The binder covers a patch of strands and loops on a DNA ligase D 3'-phosphoesterase domain-containing protein from Actinomycetota. Acidic and basic side chains lie there alongside a few hydrophobic ones. The binder is a 120-residue nanobody, and both chains are numbered sequentially rather than by an antibody scheme.

Target: MPRYVIQLHQARSLHYDFRLEVDGVLRSWAVPKGPSEDPAEKRLAVQVPDHSLAHGDYEGPNVEIWDRGTYASLTDGSFAAALDNGHASFTLDGERLQGDWTLHRTSDGEKPQWLLIKKRA

Starting nanobody: QVQLQESGGGLVQPGGSLRLSCAASGLTYTPRFMSWYRQAPGKERELVATTGSSGSRAQYADSVKGRFTISRDNAKNTVSLQMNSLKPEDTAVYYCNLEIRISGRYKSYWGQGTQVTVSS

Modelled complex:
């Protein structure tokens, strides 16, 4: 099962780094308010550069692992292609988060903006 | 049974200070995270400050960084929030939160909340 990790990171601002293992790297989003389990809440997720798989285990003075686990794709075909097309659904099975989620891209550019949304059961 | 008792809320003028405290009883495990959240009327609950057990420093919402300080005392099972330079936008119910890792899952415990009102 591919993994996910959420790291709580205090840089210039406090944010959550949401990372999914895809094709040997961690595809990554900065989520300023963190994920919400309320399906009505659509949380901003700003795409950031991919990270190495080893980075998902990192903890340091300003970084703590907030959640970790595995995920399963809910998309037909390639999950990487779904992310590239700006809409991907998946199931989380983690220490904190469970259930079905969606990442949906809302703007392109150097720092694409997405929404991270908990799907209704 | 885990119980959280909060204290220290109240009415204060802008620029003033308050110290919130939360005492936990009935713990069988050391909490992974001890945190303060707040909720203003009509807004979602937001993380204010958190401190973990993994050696990381305390972390703060941008709106309170430099003004608020979280501290925890594991021997007494307490978490405190020193709030300085208070502003009207800090008005909210403040909630103590503990998160304990049990069998690969987190259990979250909440206090009843304490009102903080910053008003001239």
């Amino acid at each position: 099962m591919p993994r996910y990790v959420i790291q709580l990171h205090q840089a210039r601002s406090l944010h959550y780094d949401f990372r999914l293992e895809v094709d040997g790297v961690l595809r990554s989003w900065a989520v300023p308010k963190g994920p919400s389990e309320d399906p009505a809440e659509k949380r901003l997720a700003v795409q950031v550069p991919d990270h190495s798989l080893a980075h998902g285990d990192y903890e340091g003075p300003n970084v703590e692992i907030w959640d970790r686990g595995t995920y399963a794709s809910l998309t037909d075909g390639s999950f990487a292609a779904a992310l590239d097309n700006g809409h991907a659904s998946f199931t989380l099975d983690g220490e904190r988060l469970q259930g079905d989620w969606t990442l949906h891209r809302t703007s392109d550019g150097e720092k694409p903006q997405w929404l991270l949304i908990k799907k209704r059961a | 049974q885990v119980q959280l008792q909060e204290s220290g809320g109240g009415l204060v003028q802008p620029g003033g200070s308050l110290r919130l405290s939360c005492a936990a009883s009935g713990l069988t495990y050391t909490p992974r995270f001890m945190s303060w959240y707040r909720q203003a009327p009509g807004k979602e609950r937001e993380l204010v400050a958190t401190t973990g057990s993994s050696g990381s420093r305390a972390q703060y919402a941008d709106s309170v960084k430099g003004r608020f300080t979280i501290s925890r005392d594991n021997a007494k099972n307490t978490v405190s929030l020193q709030m300085n330079s208070l502003k009207p936008e800090d008005t909210a119910v403040y909630y103590c939160n503990l998160e304990i890792r049990i069998s690969g899952r987190y259990k979250s415990y909440w206090g009843q909340g304490t009102q903080v009102t910053v008003s001239s």

All structures and binding effects here are computed and would need confirming by experiment. Each design edits the template, meaning the best binder so far.

## Design 1: Ser53 to Arg

The binder's Ser53, in CDR2, only grazes target Glu64. Which is predicted to bind more strongly, the Arg version or the template?

Result: The template.

The variant cannot be placed reliably on the target. Arginine might seem a good partner for glutamate, but it may be too bulky here.

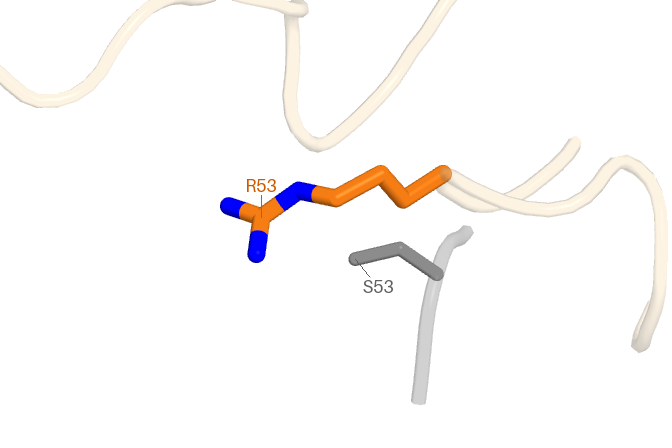
Ser53 to Arg, with the old side chain gray and the new one orange; target residues, blue in these close-ups, are too distant to appear. In every panel, a dashed line is a polar contact in that particular model; a bond that most other predictions lack is treated as absent in the text.

## Design 2: Tyr106 to His

In CDR3, Tyr106 packs against target Glu95 and Arg96 and forms a backbone-to-backbone hydrogen bond with Glu95. Is His a predicted gain, loss or neutral change?

Result: A loss.

No dependable binding mode emerges. A smaller, more polar ring probably covers those target side chains less well.

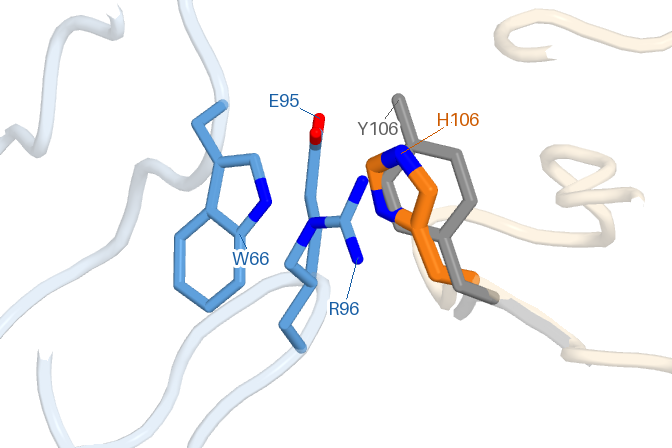
Tyr106 to His beside target Trp66, Glu95 and Arg96.

## Design 3: Phe33 to Leu

Phe33, in CDR1, rests against target Arg96. What is the likely effect of Leu?

Result: Likely a loss in binding.

The modelled complex becomes uncertain. Leucine is still hydrophobic, so the missing ingredient may be the broad, flat ring.

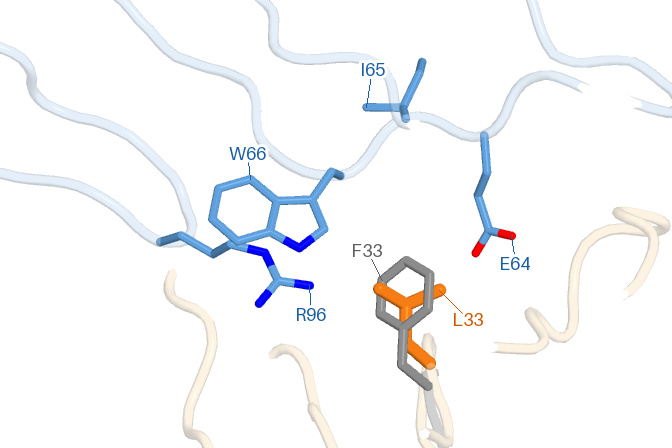
Phe33 to Leu with target Glu64, Trp66 and Arg96.

## Design 4: Ser56 to Asp, Tyr106 to Asn

Ser56, in CDR2, brushes target Pro61, while Tyr106 lies on target Glu95 and Arg96. Is the double variant predicted to bind worse than the template?

Result: Yes, it is worse.

Its position on the target is unresolved. Asn removes a ring and Asp adds negative charge near an acidic stretch, so either could be responsible.

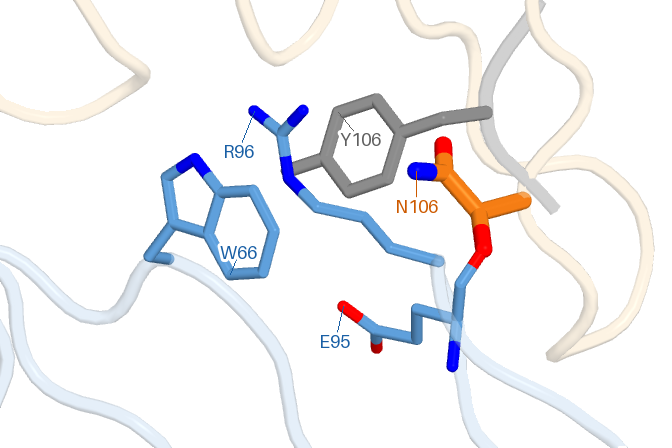
Tyr106 to Asn near target Trp66, Glu95 and Arg96.

## Design 5: Thr50 to Ile

Thr50, in CDR2, sits just within reach of target Leu8. Is Ile likely to harm binding?

Result: No, it is predicted to help greatly.

Ile50 packs against Leu8, although the binder's Phe33 leaves target Arg96. Trading a hydroxyl for more hydrocarbon probably gives the leucine a better partner. This design becomes the template.

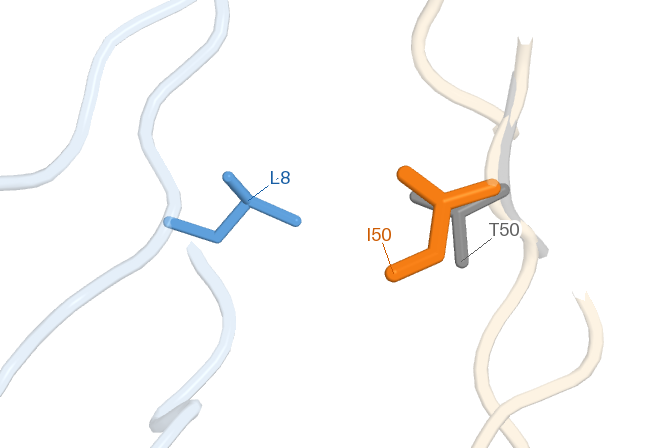
Thr50 to Ile next to target Leu8.

## Design 6: Tyr106 to Phe

Tyr106 still lies against target Glu95 and Arg96, its backbone bonded to that of Glu95. Should Phe bind worse than the template?

Result: No, it should bind better.

Phe106 keeps the same contacts, so they do not explain the gain. The ring seems to be the useful part, and the hydroxyl may be costly to bury. The template now carries Ile50 and Phe106.

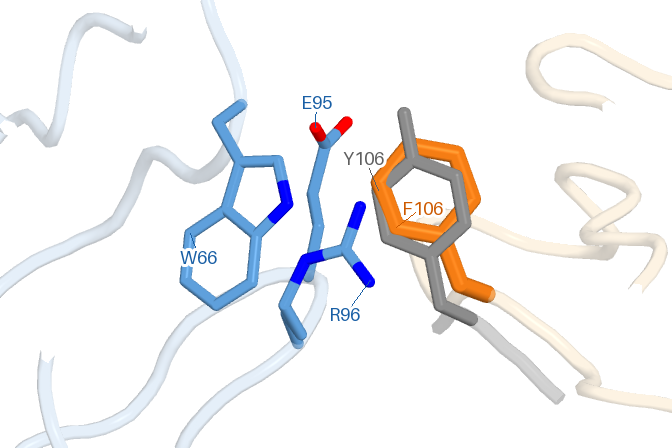
Tyr106 to Phe with target Trp66, Glu95 and Arg96.

## Design 7: Arg101 to Gln

Arg101, in CDR3, forms a salt bridge with target Glu95. Does the Gln version or the template rank higher for predicted binding?

Result: The template does.

Gln101 hydrogen-bonds to Glu95, probably a weaker substitute for paired charges. Elsewhere, the binder's Arg57 gains a salt bridge to target Glu64, and its Gln59 loses a hydrogen bond to target Leu8's backbone.

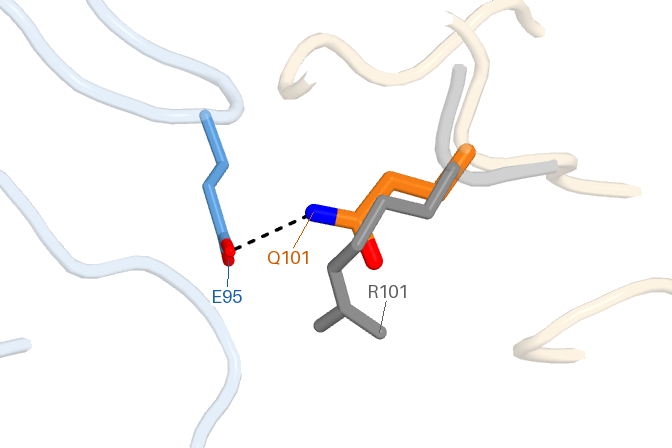
Arg101 to Gln facing target Glu95.

## Design 8: Glu99 to Arg

Glu99, also in CDR3, makes a salt bridge with target Arg96. Does Arg count as a computed gain, a loss or neither?

Result: A large loss.

No credible complex is found. The reversal puts positive charge opposite positive charge, probably turning attraction into repulsion.

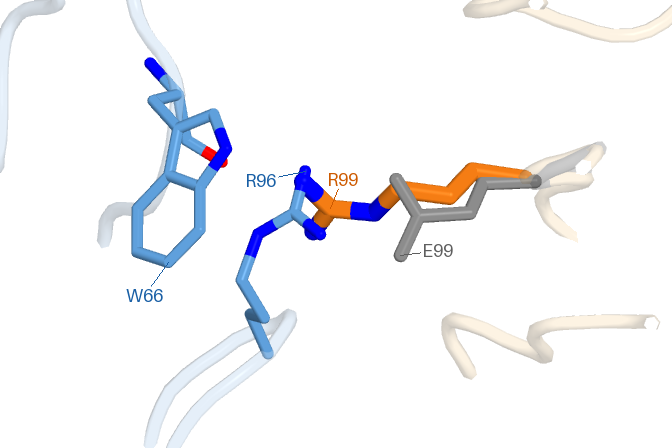
Glu99 to Arg, laid onto the template's pose, with target Trp66 and Arg96.

## Design 9: Arg32 to Lys, Ser56 to Met

Arg32, in CDR1, forms salt bridges with target Glu59 and Glu64. Ser56 now hydrogen-bonds to target Glu64 and the backbone of Gly60 and Val63. What are these edits likely to do?

Result: Likely a large loss in binding.

Lys32 keeps the salt bridges, while Met56 packs on target Asn62, Val63 and Glu64 without serine's hydrogen bonds. The binder's Gln59 also leaves target Leu8. Losing the hydroxyl is a plausible cause, but neither edit is tested alone.

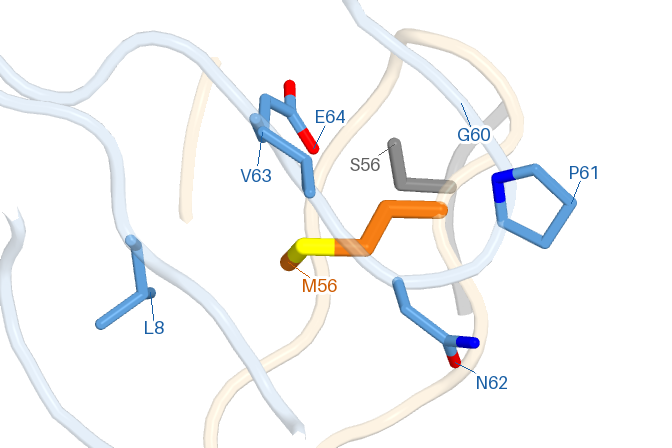
Ser56 to Met among target residues including Gly60, Val63 and Glu64.

## Design 10: Phe106 to Ser

The ring of Phe106 covers target Glu95 and Arg96. Is Ser expected to bind worse?

Result: Yes, far worse.

The variant has no well-defined placement. Serine could still make the backbone hydrogen bond, so this result, like those for His and Asn, suggests that a large, mostly nonpolar ring matters.

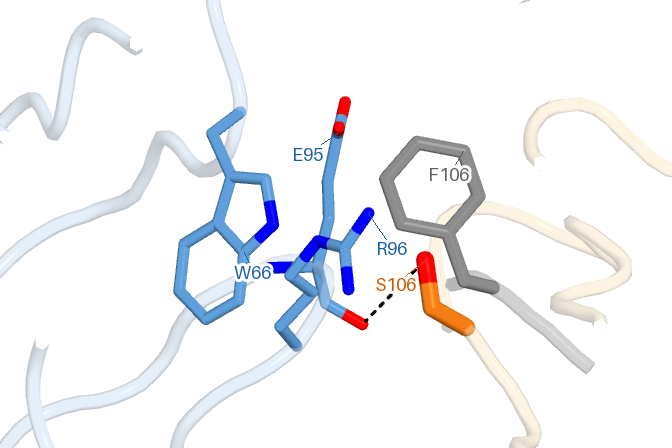
Phe106 to Ser beside target Trp66, Glu95 and Arg96.

## Design 11: Arg32 to Lys, Phe33 to Asn

Arg32 pairs with target Glu59 and Glu64, and in this template Phe33 packs on Glu64. Are these edits likely to be harmful to binding?

Result: Yes, likely very harmful.

The prediction gives no trustworthy arrangement. Losing the ring fits the earlier Leu result, but Lys32 appears in both this design and design 9 and may share the blame.

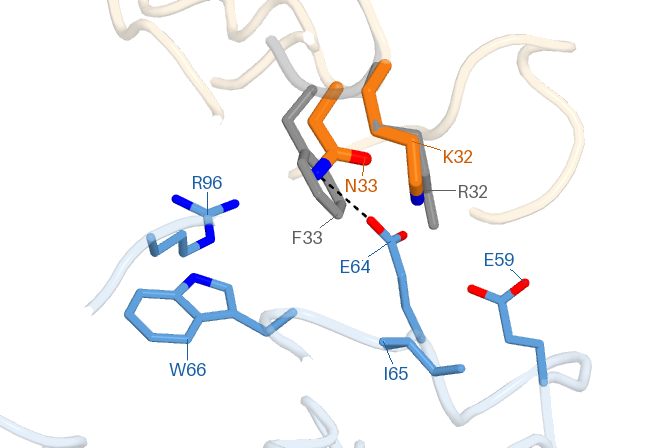
Arg32 to Lys and Phe33 to Asn, with target Glu59, Glu64 and Trp66.

## Design 12: Arg105 to Thr

Arg105, in CDR3, forms a salt bridge with target Asp93 and packs on Gln98. Should we expect weaker binding with Thr?

Result: Yes, much weaker than the template.

How this variant would dock is unclear. Threonine is short and neutral, so it presumably supplies neither the reach nor the charge for Asp93.

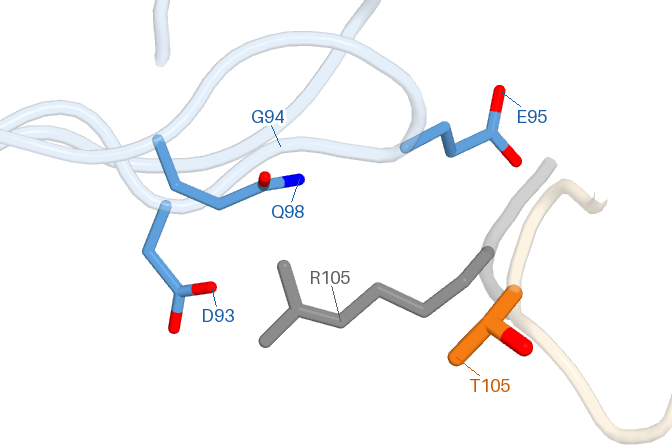
Arg105 to Thr, laid onto the template's pose, with target Asp93, Glu95 and Gln98.

## Design 13: Gly52 to Lys

Gly52, in CDR2, lightly touches target Glu64. Between the Lys version and the template, which is the stronger predicted binder?

Result: The template, by a wide margin.

Lys52 gains a salt bridge to target Glu59 and packs on Glu64, while the binder's Asp62 loses its hydrogen bond to target Ser13. These changes hardly explain so large a drop. The loop may depend on glycine's small size or backbone freedom.

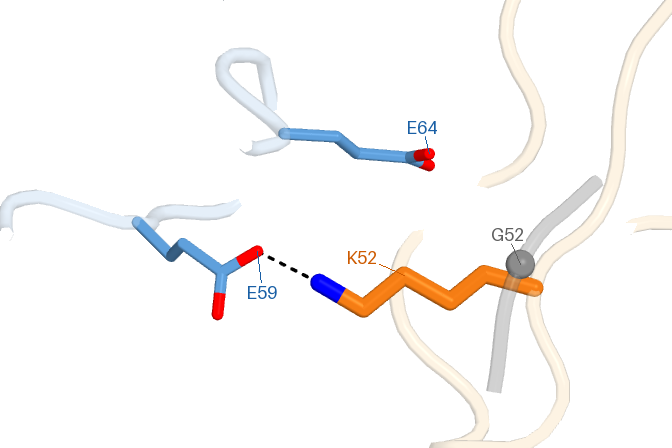
Gly52 to Lys near target Glu59 and Glu64.

## Design 14: Arg57 to Met, Arg101 to Lys

Arg57, in CDR2, shares a backbone hydrogen bond with target Pro61, and Arg101 pairs with target Glu95. Is the predicted effect a gain, a loss or neutral?

Result: A large loss.

Met57 packs on target Glu64, and the bond to Pro61 disappears. Lys101 keeps its salt bridge but sits near target Arg68, a like charge. Either change could hurt, and their effects cannot be separated.

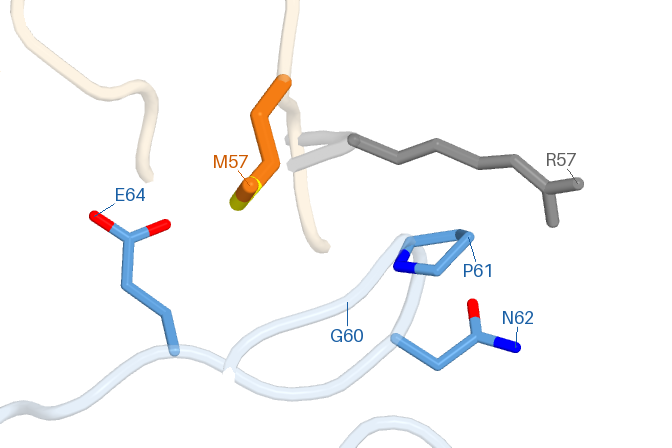
Arg57 to Met with target Pro61, Asn62 and Glu64.

## Design 15: Tyr29 to Ser, Gln59 to Met

Tyr29, in CDR1, has no lasting target contact. Gln59, in CDR2, packs on target Leu8, Gln10 and Leu14 and hydrogen-bonds to Leu8's backbone. What effect is likely?

Result: Likely a gain in binding.

Met59 gives up the hydrogen bond but extends its packing to target Asn62, Val63 and Glu64, and the binder's Arg101 now also packs on target Glu95. Ser29 stays clear of the target. A flexible hydrophobic chain plausibly suits these leucines and the valine, though an indirect effect of Ser29 cannot be excluded. Both edits join the template.

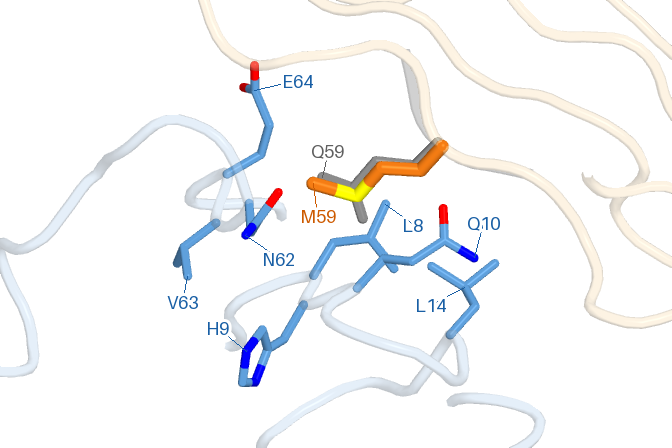
Gln59 to Met among target residues including Leu8, Leu14 and Val63.

## Design 16: Arg105 to Asp

Besides pairing with target Asp93, Arg105 now hydrogen-bonds to the backbone of Gly94 and packs on Glu95 and Gln98. Is Asp worse for predicted binding?

Result: Yes, far worse.

Asp105 merely skims target Gly94 and Glu95. As with Thr, losing length and positive charge is the likely problem, and an acid may also be repelled by this loop.

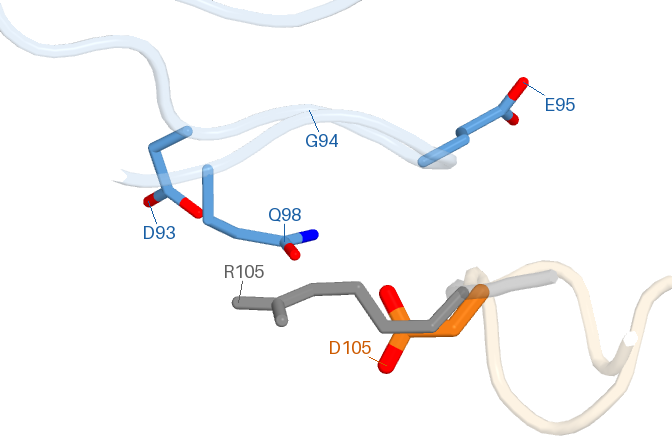
Arg105 to Asp with target Asp93, Gly94, Glu95 and Gln98.

## Design 17: Gly104 to Ile

Gly104, in CDR3, makes glancing contact with target Gly94 and Glu95. Is Ile likely to hurt binding?

Result: Yes, it likely does.

Ile104 only brushes Glu95, so the contacts offer little explanation. A branched side chain may restrict the loop's shape without adding useful packing.

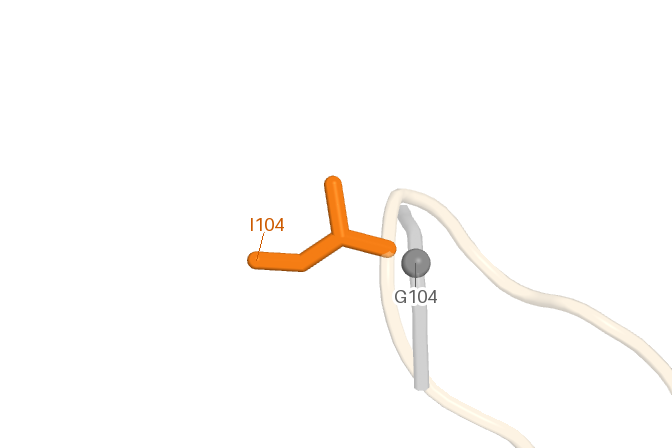
Gly104 to Ile, with no target residue close enough to draw.

## Design 18: Glu99 to Tyr

Glu99 remains paired with target Arg96. Should the Tyr variant bind worse than the template?

Result: Yes, it is predicted to be far worse.

Tyr99 packs on Arg96 and hydrogen-bonds to target Glu95's backbone, but the salt bridge is gone. The binder's Lys65, Arg101 and Arg105 also lose contacts. Together with the Arg result, this suggests that position 99 needs negative charge.

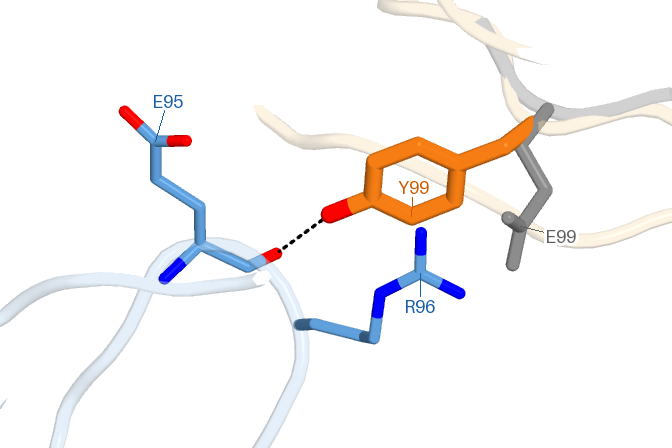
Glu99 to Tyr beside target Glu95 and Arg96.

## What this target wants

The best binder is design 15, which carries Tyr29 to Ser, Thr50 to Ile, Gln59 to Met and Tyr106 to Phe. It is predicted to bind far better than the starting nanobody, with a confidently modelled interface.

Final nanobody: QVQLQESGGGLVQPGGSLRLSCAASGLTSTPRFMSWYRQAPGKERELVAITGSSGSRAMYADSVKGRFTISRDNAKNTVSLQMNSLKPEDTAVYYCNLEIRISGRFKSYWGQGTQVTVSS

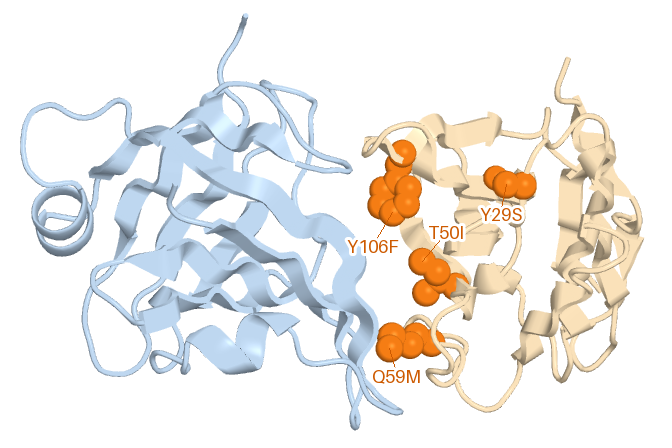
The final complex, with the target pale blue, the binder pale orange and the changed side chains as orange spheres.

Around target Leu8, the predictions favor hydrophobic side chains: Ile at binder position 50 and, less certainly, Met at 59. They also favor Phe at 106, against target Glu95 and Arg96, and at 33, against target Glu64 and Trp66.

In CDR3, they favor matched charges, with the binder's Glu99 facing target Arg96, Arg101 facing Glu95, and Arg105 facing Asp93. The acidic patch of target Glu59 and Glu64 is met by the binder's Arg32, with Ser54 and Ser56 hydrogen-bonding to Glu64. Binder Arg57 holds target Pro61 and Asn62, while framework residues Glu44, Tyr60, Asp62 and Lys65 add polar contacts. None of these last residues is edited on its own, so their importance is less certain.

The predictions argue against removing or reversing the CDR3 charges, shrinking the rings at binder positions 33 and 106, or putting bulky side chains at Gly52, Ser53 and Gly104, even when a new salt bridge looks within reach.